Changing a minibinder against a DUF2089 protein

The target is a DUF2089 domain-containing protein, and the sequence used here may cover just one domain. Its binding site runs across several helices and adjoining loops, where charged and nonpolar side chains lie close together.

Target sequence: MKKDDVPDWILSLELEEVEFVKKFIVSSGSLKELAKHYDVSYPTVRIRVDRIIQKIEVNEKIENEPFITYIKQMAIEDRITIEDAKKIIGKYRLERGNNE

Starting minibinder, 94 residues: NALLDDFEDYADAVLKRNQSLIKMAIDNGVDLDSYAGDIQEKGKEYKKIMKDALDALRDSAKKGEISQSDVDDAQDTKELVQYYNQYLILLILD

Computed backbone of the complex, before any changes:
């Protein structure tokens, strides 16, 4: 298999993450075996799996708005309210839609 | 150890609440907008309580009352709670 046949979602992952996915498949999706292999707790493995799933889904469905991402992060960090974050994102999208 | 038990009971309650809210939104189509203020306020509460509890667990480990493995597991549990709380916020902002 040549490099240019490699799916983009694989290329979007770090080498460590690709190795993790391989181990997950070899373990038949057993998070218990994965936690044992990496010598970490089950919650640690679960977080890791969910982050990789998130990267794959982002690569398949591109929401690439750095401003929107920044505002969402502010709400997650409790720097602004969720209601204000929604208003800011909504206004941003409206202005961009008007300036098509 | 009473501190570790209290931490685990609190974390379990928070996880169950967050999972229930996610299920309402995804499985039942419930709009979470009316819960946004409560979700964020409870998220602040979870962060403070679990941080303070984890600090107390670290002190207990220094005294030899619990293991470092217990502290590491508690830290991972705190991160899991934080993950679901962040997911709830992102679900609302979707």
């Amino acid at each position: 298999m040549k490099k240019d046949d490699v799916p983009d979602w694989i290329l979007s992952l770090e080498l460590e993450e690709v190795e993790f996915v391989k181990k997950f498949i070899v373990s038949s999706g057993s998070l218990k075996e994965l936690a044992k292999h990496y010598d970490v707790s089950y919650p640690t493995v679960r977080i890791r799996v969910d982050r990789i799933i998130q990267k794959i889904e982002v690569n398949e469905k591109i929401e690439n708005e750095p401003f929107i991402t920044y505002i969402k992060q502010m709400a997650i960090e409790d720097r602004i309210t969720i209601e204000d974050a929604k208003k800011i994102i909504g206004k941003y999208r409206l202005e961009r839609g008007n300036n098509e | 150890n009473a501190l570790l038990d209290d931490f685990e009971d609190y974390a379990d309650a928070v996880l169950k609440r967050n999972q229930s809210l996610i299920k309402m939104a995804i499985d039942n189509g419930v709009d979470l907008d009316s819960y946004a203020g409560d979700i964020q306020e409870k998220g602040k509460e979870y962060k403070k309580i679990m941080k303070d509890a984890l600090d107390a667990l670290r002190d207990s480990a220094k005294k030899g009352e619990i293991s470092q493995s217990d502290v590491d597991d508690a830290q991972d549990t705190k991160e899991l709670v934080q993950y679901y709380n962040q997911y709830l916020i992102l679900l609302i902002l979707d």

Every structure and outcome here comes from computer prediction, with nothing measured in an assay. Each variant is built from, and compared with, the best design so far, called the current lead.

What does serine do in place of Leu90, which rests against the target's Lys72 and Ile76 from the binder's third helix? The change is predicted to be harmful, and no reliable bound arrangement emerges. Small, polar serine probably cannot fill the space that leucine fits.

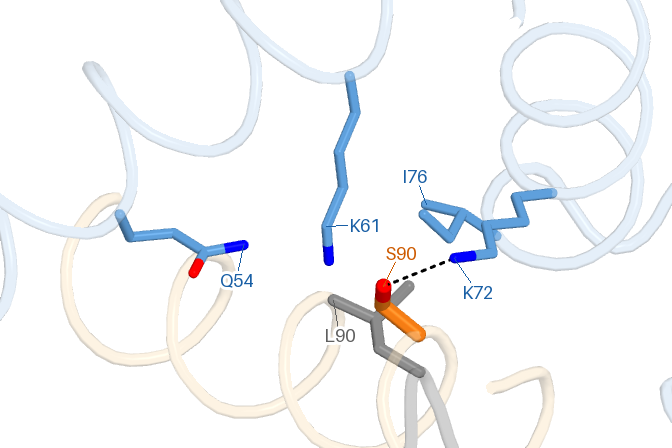
Serine (orange) in place of Leu90 (gray), with target residues Gln54, Lys61, Lys72 and Ile76 in blue. Dashes in these pictures mark polar contacts in a single prediction; the discussion ignores those that don't recur across predictions.

What about tyrosine in place of Ala36 and aspartates in place of Gly37 and Gln40, all in the second helix? Ala36 touches target Ile82, while Gly37 has no regular partner. Gln40 hydrogen bonds to the backbone of target Ala75, Ile80 and Ile82. This variant is predicted to be harmful, and its placement is uncertain. Aspartate may be unable to replace those bonds, though any of the changes could contribute.

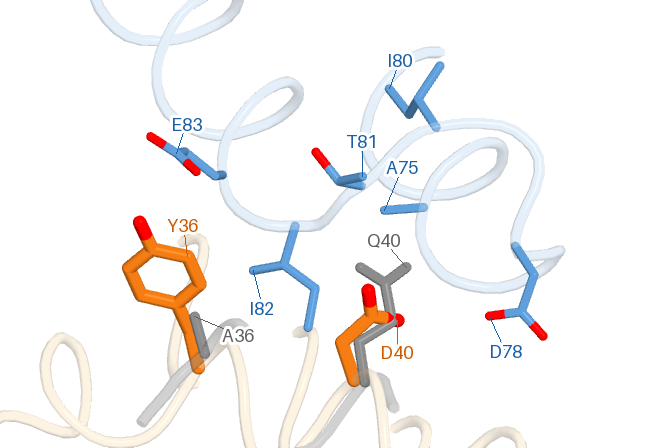
Aspartate in place of Gln40 and tyrosine in place of Ala36, near target Ala75, Ile80 and Ile82.

How does isoleucine fare in place of Gln40, which also lies against target Thr81 and Ile82? It is predicted to be very harmful, leaving no dependable model of the complex. Isoleucine offers nonpolar surface but no side-chain hydrogen bonds, which suggests that glutamine's amide matters here.

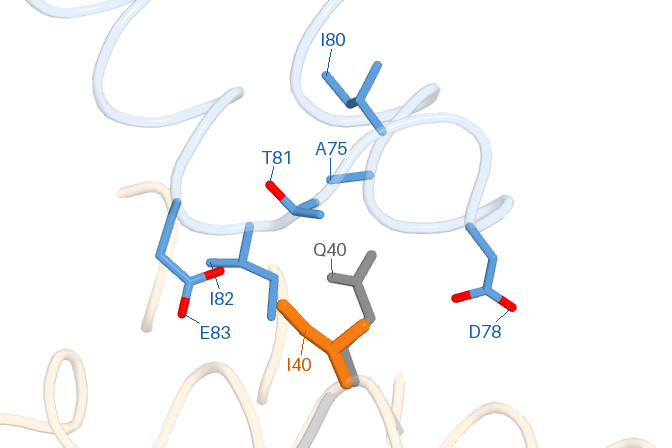
Isoleucine in place of Gln40, overlaid on the earlier pose beside target Ala75, Ile80, Thr81 and Ile82.

What happens with asparagine in place of Asp72, a third-helix residue with no lasting target contact? The change is predicted to be helpful and joins the current lead. Asn72 has no lasting contact either. A negative charge is gone, but the contacts do not explain the gain.

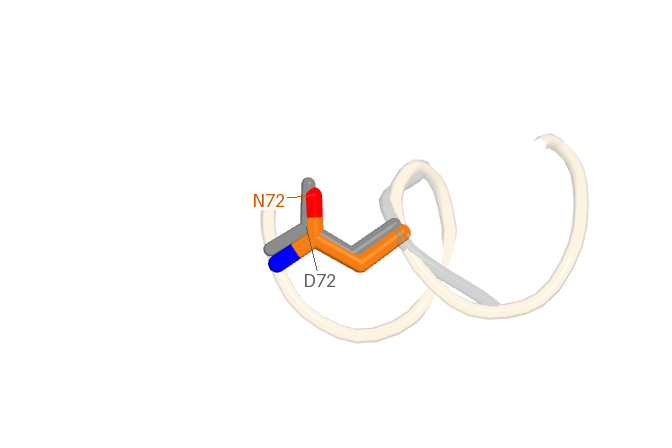
Asparagine in place of Asp72, with the old binder overlaid on the new pose and no target residue near enough to draw.

What if the third helix takes serine in place of Thr77, threonine in place of Ile89 and proline in place of Leu91? Ile89 sits against target Ile76 and Ile82, while Thr77 and Leu91 graze target Ile47 and Lys61, respectively. The combination is predicted to be very harmful, and the binder cannot be placed with confidence. Proline may disrupt the helix and threonine may weaken nonpolar packing, but their effects cannot be separated.

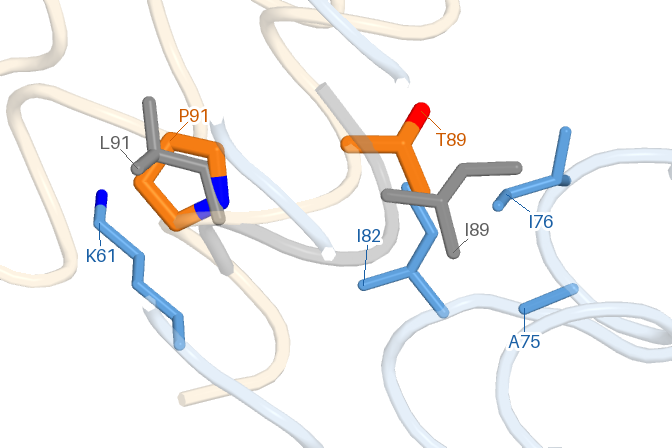
Threonine in place of Ile89 and proline in place of Leu91, with target Lys61, Ala75, Ile76 and Ile82.

What comes of methionine in place of Ile39, asparagine in place of Tyr83 and leucine in place of Gln86? Ile39 has no regular target contact, Tyr83 lies along target Arg51, Gln54 and Lys55, and Gln86 meets target Ile76. Together they are predicted to be very harmful, with no trustworthy pose. Losing the broad ring at position 83 is one plausible cause.

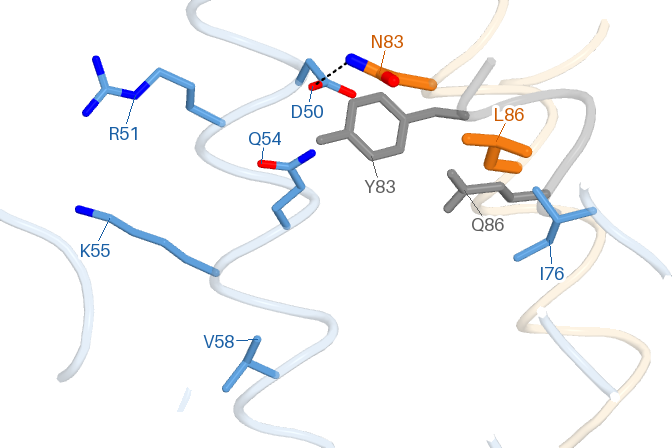
Asparagine in place of Tyr83 and leucine in place of Gln86, with target Arg51, Gln54, Lys55 and Ile76.

How about methionine in place of Leu90, which in the current lead nestles among target Val58, Lys61, Ile62, Lys72 and Ile76? This is predicted to be very harmful, and the bound arrangement becomes uncertain. Methionine is also nonpolar, so the pocket seems to depend on leucine's shorter, branched shape.

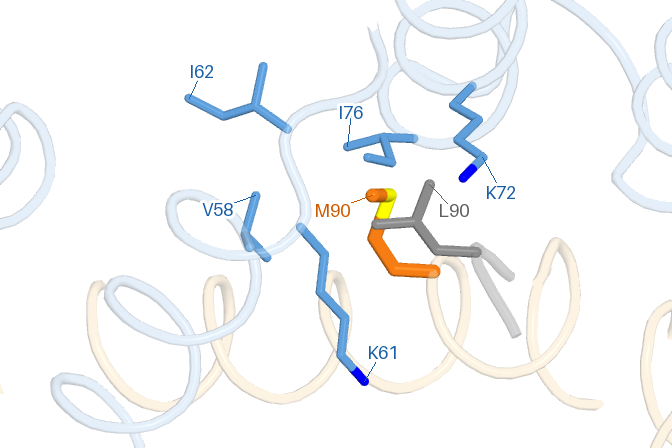
Methionine in place of Leu90, among target Val58, Lys61, Ile62, Lys72 and Ile76.

What follows from aspartate in place of Lys44, glutamine in place of Lys47 and phenylalanine in place of Tyr84? Lys44 touches target Asp78, Lys47 has no steady partner in this lead, and Tyr84 leans on target Gln54. The variant is predicted to be very harmful and yields no reliable complex. Repulsion between the new aspartate and target Asp78 could contribute, though that change is not isolated.

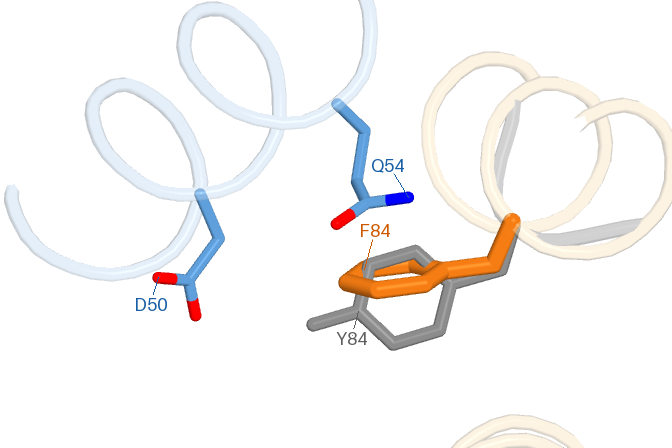
Phenylalanine in place of Tyr84, overlaid on the earlier pose near target Asp50 and Gln54.

What does methionine do in place of Ser69, a third-helix residue without a regular target contact? It is predicted to be helpful and is carried forward. Met69 only brushes target Val40 and Thr44. Elsewhere, binder Arg17 and Glu45 gain salt bridges to target Asp78 and Arg46, while binder Asp33 loses its bridge to target Lys86. The benefit may owe more to this redistribution than to methionine's own light contact.

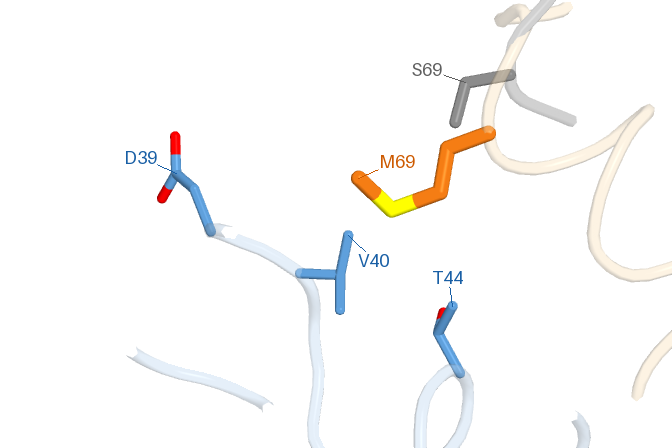
Methionine in place of Ser69, near target Asp39, Val40 and Thr44.

What about tyrosine in place of Leu80, lysine in place of Gln86 and arginine in place of Tyr87? Along the third helix, Leu80 meets target Asp50, Arg51 and Gln54, Gln86 meets target Ile76, and Tyr87 meets target Glu57 and Lys61. The set is predicted to be very harmful, and the binder shifts. Tyr80 now contacts target Ile47 and Asp50, Lys86 stays on target Ile76, and Arg87 just grazes target Gln54. Lost packing at position 87 may be part of the cost.

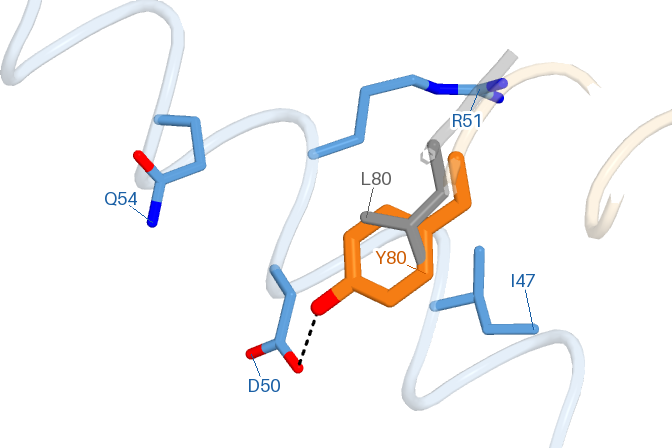
Tyrosine in place of Leu80, with target Ile47, Asp50, Arg51 and Gln54.

How does the binder fare with aspartate in place of Lys23 and glutamates in place of Asn28 and Gln86? In the first helix, Lys23 has no steady contact and Asn28 skims target Lys86, while the third helix's Gln86 touches target Ile76. The variant is predicted to be harmless, about level with the current lead, and is not kept. Binder Glu28 forms a salt bridge with target Lys86, and binder Glu86 touches target Val58 as well as Ile76. Extra contacts need not bring a net gain.

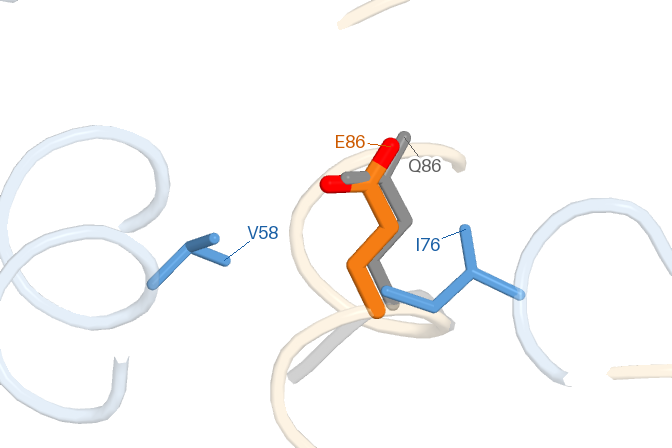
Glutamate in place of Gln86, beside target Val58 and Ile76.

What happens with serine in place of Met69, glutamate in place of Asp76 and phenylalanine in place of Tyr84? Met69 brushes target Val40 and Thr44, Asp76 forms salt bridges with target Arg48 and Arg51, and Tyr84 contacts target Gln54. These changes are predicted to be very harmful, leaving the pose unresolved. They undo an earlier gain, and the longer glutamate may fit the arginines poorly. Phenylalanine at 84 also appears in an earlier harmful combination, so it could share the blame.

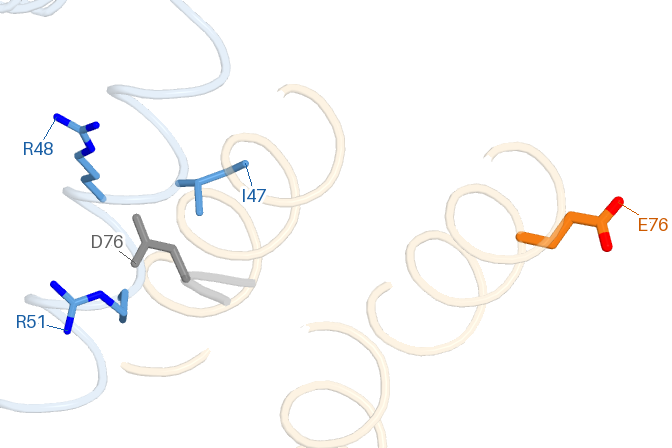
Glutamate in place of Asp76, overlaid on the earlier pose with target Ile47, Arg48 and Arg51.

What does tyrosine do on its own in place of Leu80, the neighbor of target Asp50, Arg51 and Gln54? It is predicted to be harmless, with no clear gain, so leucine stays. The ring lies against target Ile47 and Arg51. Binder Lys42 gains a salt bridge to target Asp50 as binder Asp76 loses one to target Arg51, and such trades may cancel out.

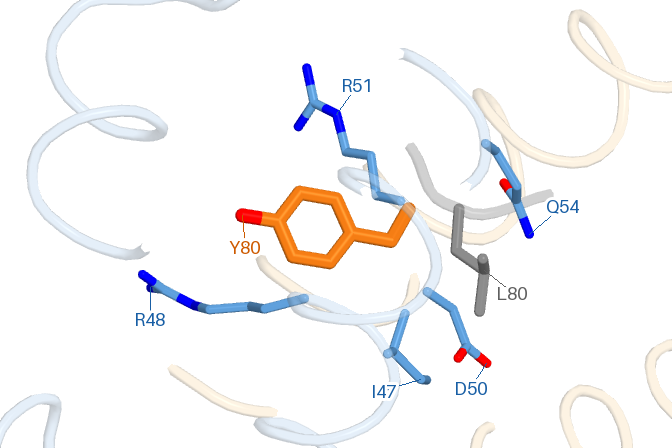
Tyrosine in place of Leu80, among target Ile47, Arg48, Asp50, Arg51 and Gln54.

And arginine alone in place of Tyr87, whose ring rests on target Glu57 and Lys61? This change is predicted to be very harmful. Arginine makes a salt bridge with target Glu57, but the binder shifts and its Tyr46 loses hold of target Gln54. A charge pair apparently cannot replace the ring's packing, and this change could account for the earlier combination that contained it.

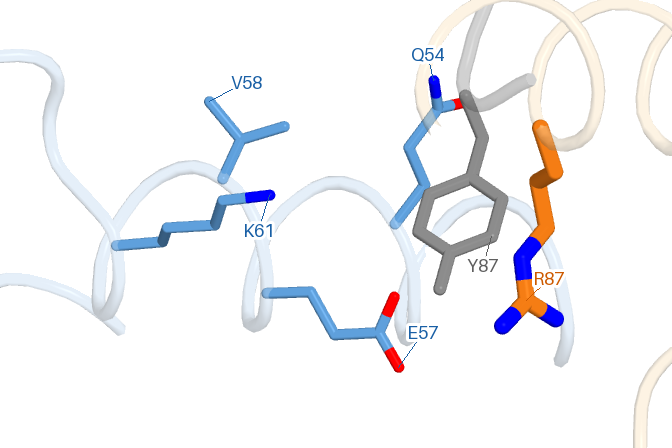
Arginine in place of Tyr87, with target Gln54, Glu57, Val58 and Lys61.

What comes of lysine in place of Leu90, now surrounded by target Val58, Lys61, Lys72 and Ile76? Lysine is predicted to be very harmful. Of those partners it keeps only Ile76, probably because it lacks leucine's shape and brings a positive charge between target lysines.

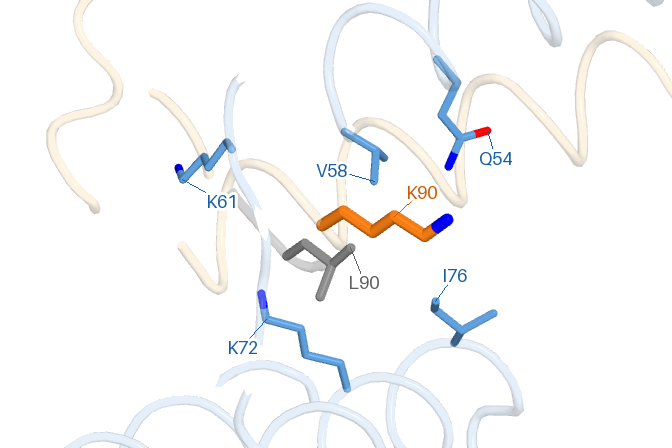
Lysine in place of Leu90, with target Val58, Lys61, Lys72 and Ile76.

What about serine in place of Lys23, phenylalanine in place of Tyr83 and asparagine in place of Tyr84? Lys23 has no regular partner, Tyr83 covers target Gln54, Lys55 and Val58, and Tyr84 touches target Gln54. The variant is predicted to be very helpful and becomes the current lead. Ser23 makes no steady contact, Phe83 also reaches target Arg51, and Asn84 adds a hydrogen bond to target Gln54. Binder Asp33 regains its bridge to target Lys86, while the bridges from binder Arg17 and Glu45 disappear. The new hydrogen bond may contribute, though the changes arrive together.

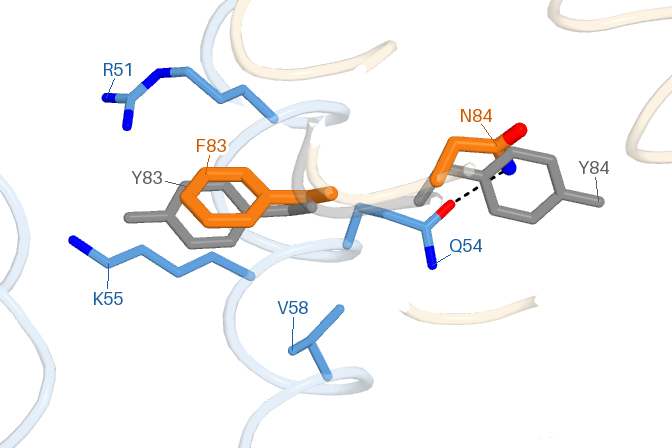
Phenylalanine in place of Tyr83 and asparagine in place of Tyr84, with target Arg51, Gln54, Lys55 and Val58.

How does alanine fare in place of Leu93, which ends the third helix against target Lys72, Ile82, Ala85 and Lys86? It is predicted to be harmful. Alanine makes only glancing contact with the target's Ile82, Lys86 and Ile89, and is probably too short to cover this patch.

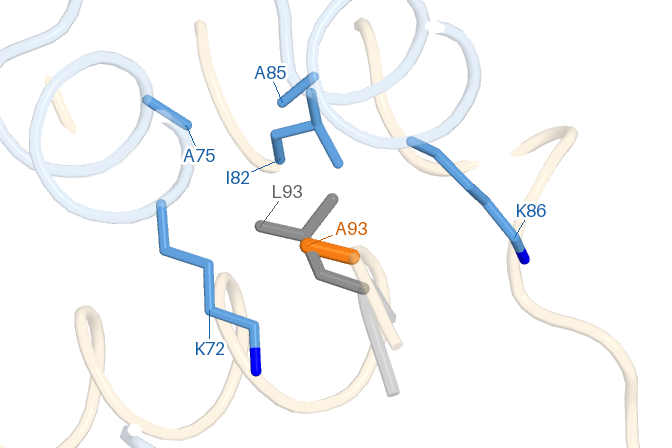
Alanine in place of Leu93, near target Lys72, Ile82, Ala85 and Lys86.

What if tyrosine returns in place of Phe83, which lies across target Arg51, Gln54, Lys55 and Val58? The reversal is predicted to be harmless, making little difference, and phenylalanine stays. Both rings touch the same residues. The earlier large gain therefore probably comes from Asn84, Ser23 or both.

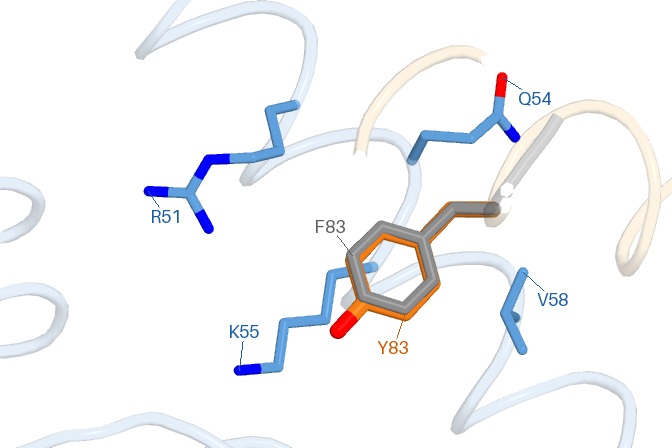
Tyrosine in place of Phe83, with target Arg51, Gln54, Lys55 and Val58.

The best design overall carries Ser23, Met69, Asn72, Phe83 and Asn84. It is predicted to be far better than the start, and its interface is modelled with confidence.

Final sequence: NALLDDFEDYADAVLKRNQSLISMAIDNGVDLDSYAGDIQEKGKEYKKIMKDALDALRDSAKKGEISQMDVNDAQDTKELVQFNNQYLILLILD

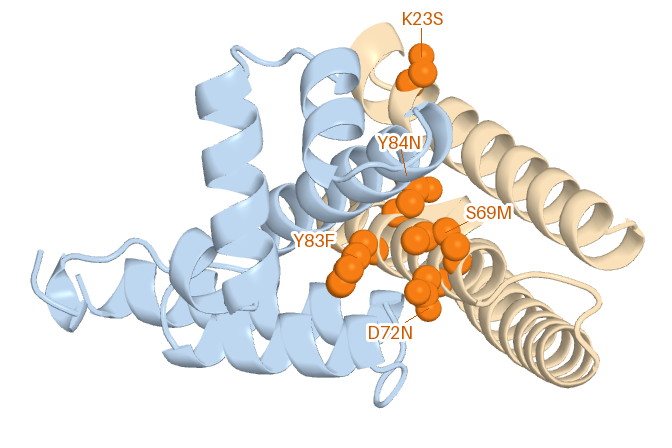
The whole final complex, with the target pale blue, the binder pale orange and side chains that differ from the start as orange spheres.

The predictions favor a binder whose third helix carries most of the interface. They favor leucine at 90 in the pocket around target Val58 and Ile76, and substantial nonpolar side chains at 89 and 93 against target Ile82. Rings suit positions 83 and 87, with either phenylalanine or tyrosine at 83, while 80 accepts leucine or tyrosine. Among polar contacts, glutamine at 40, bonding to the target backbone, has the clearest support. Asp76 beside target Arg48 and Arg51, Asn84 beside target Gln54, and the binder lysines near target Asp78 also look useful, though their evidence, like that for binder Ile89, comes from combined changes. Methionine at 69 and asparagine at 72 are favored despite little or no direct contact.

The predictions argue against serine, methionine or lysine at 90, alanine at 93, isoleucine at 40 and arginine at 87, and more tentatively against proline within the third helix.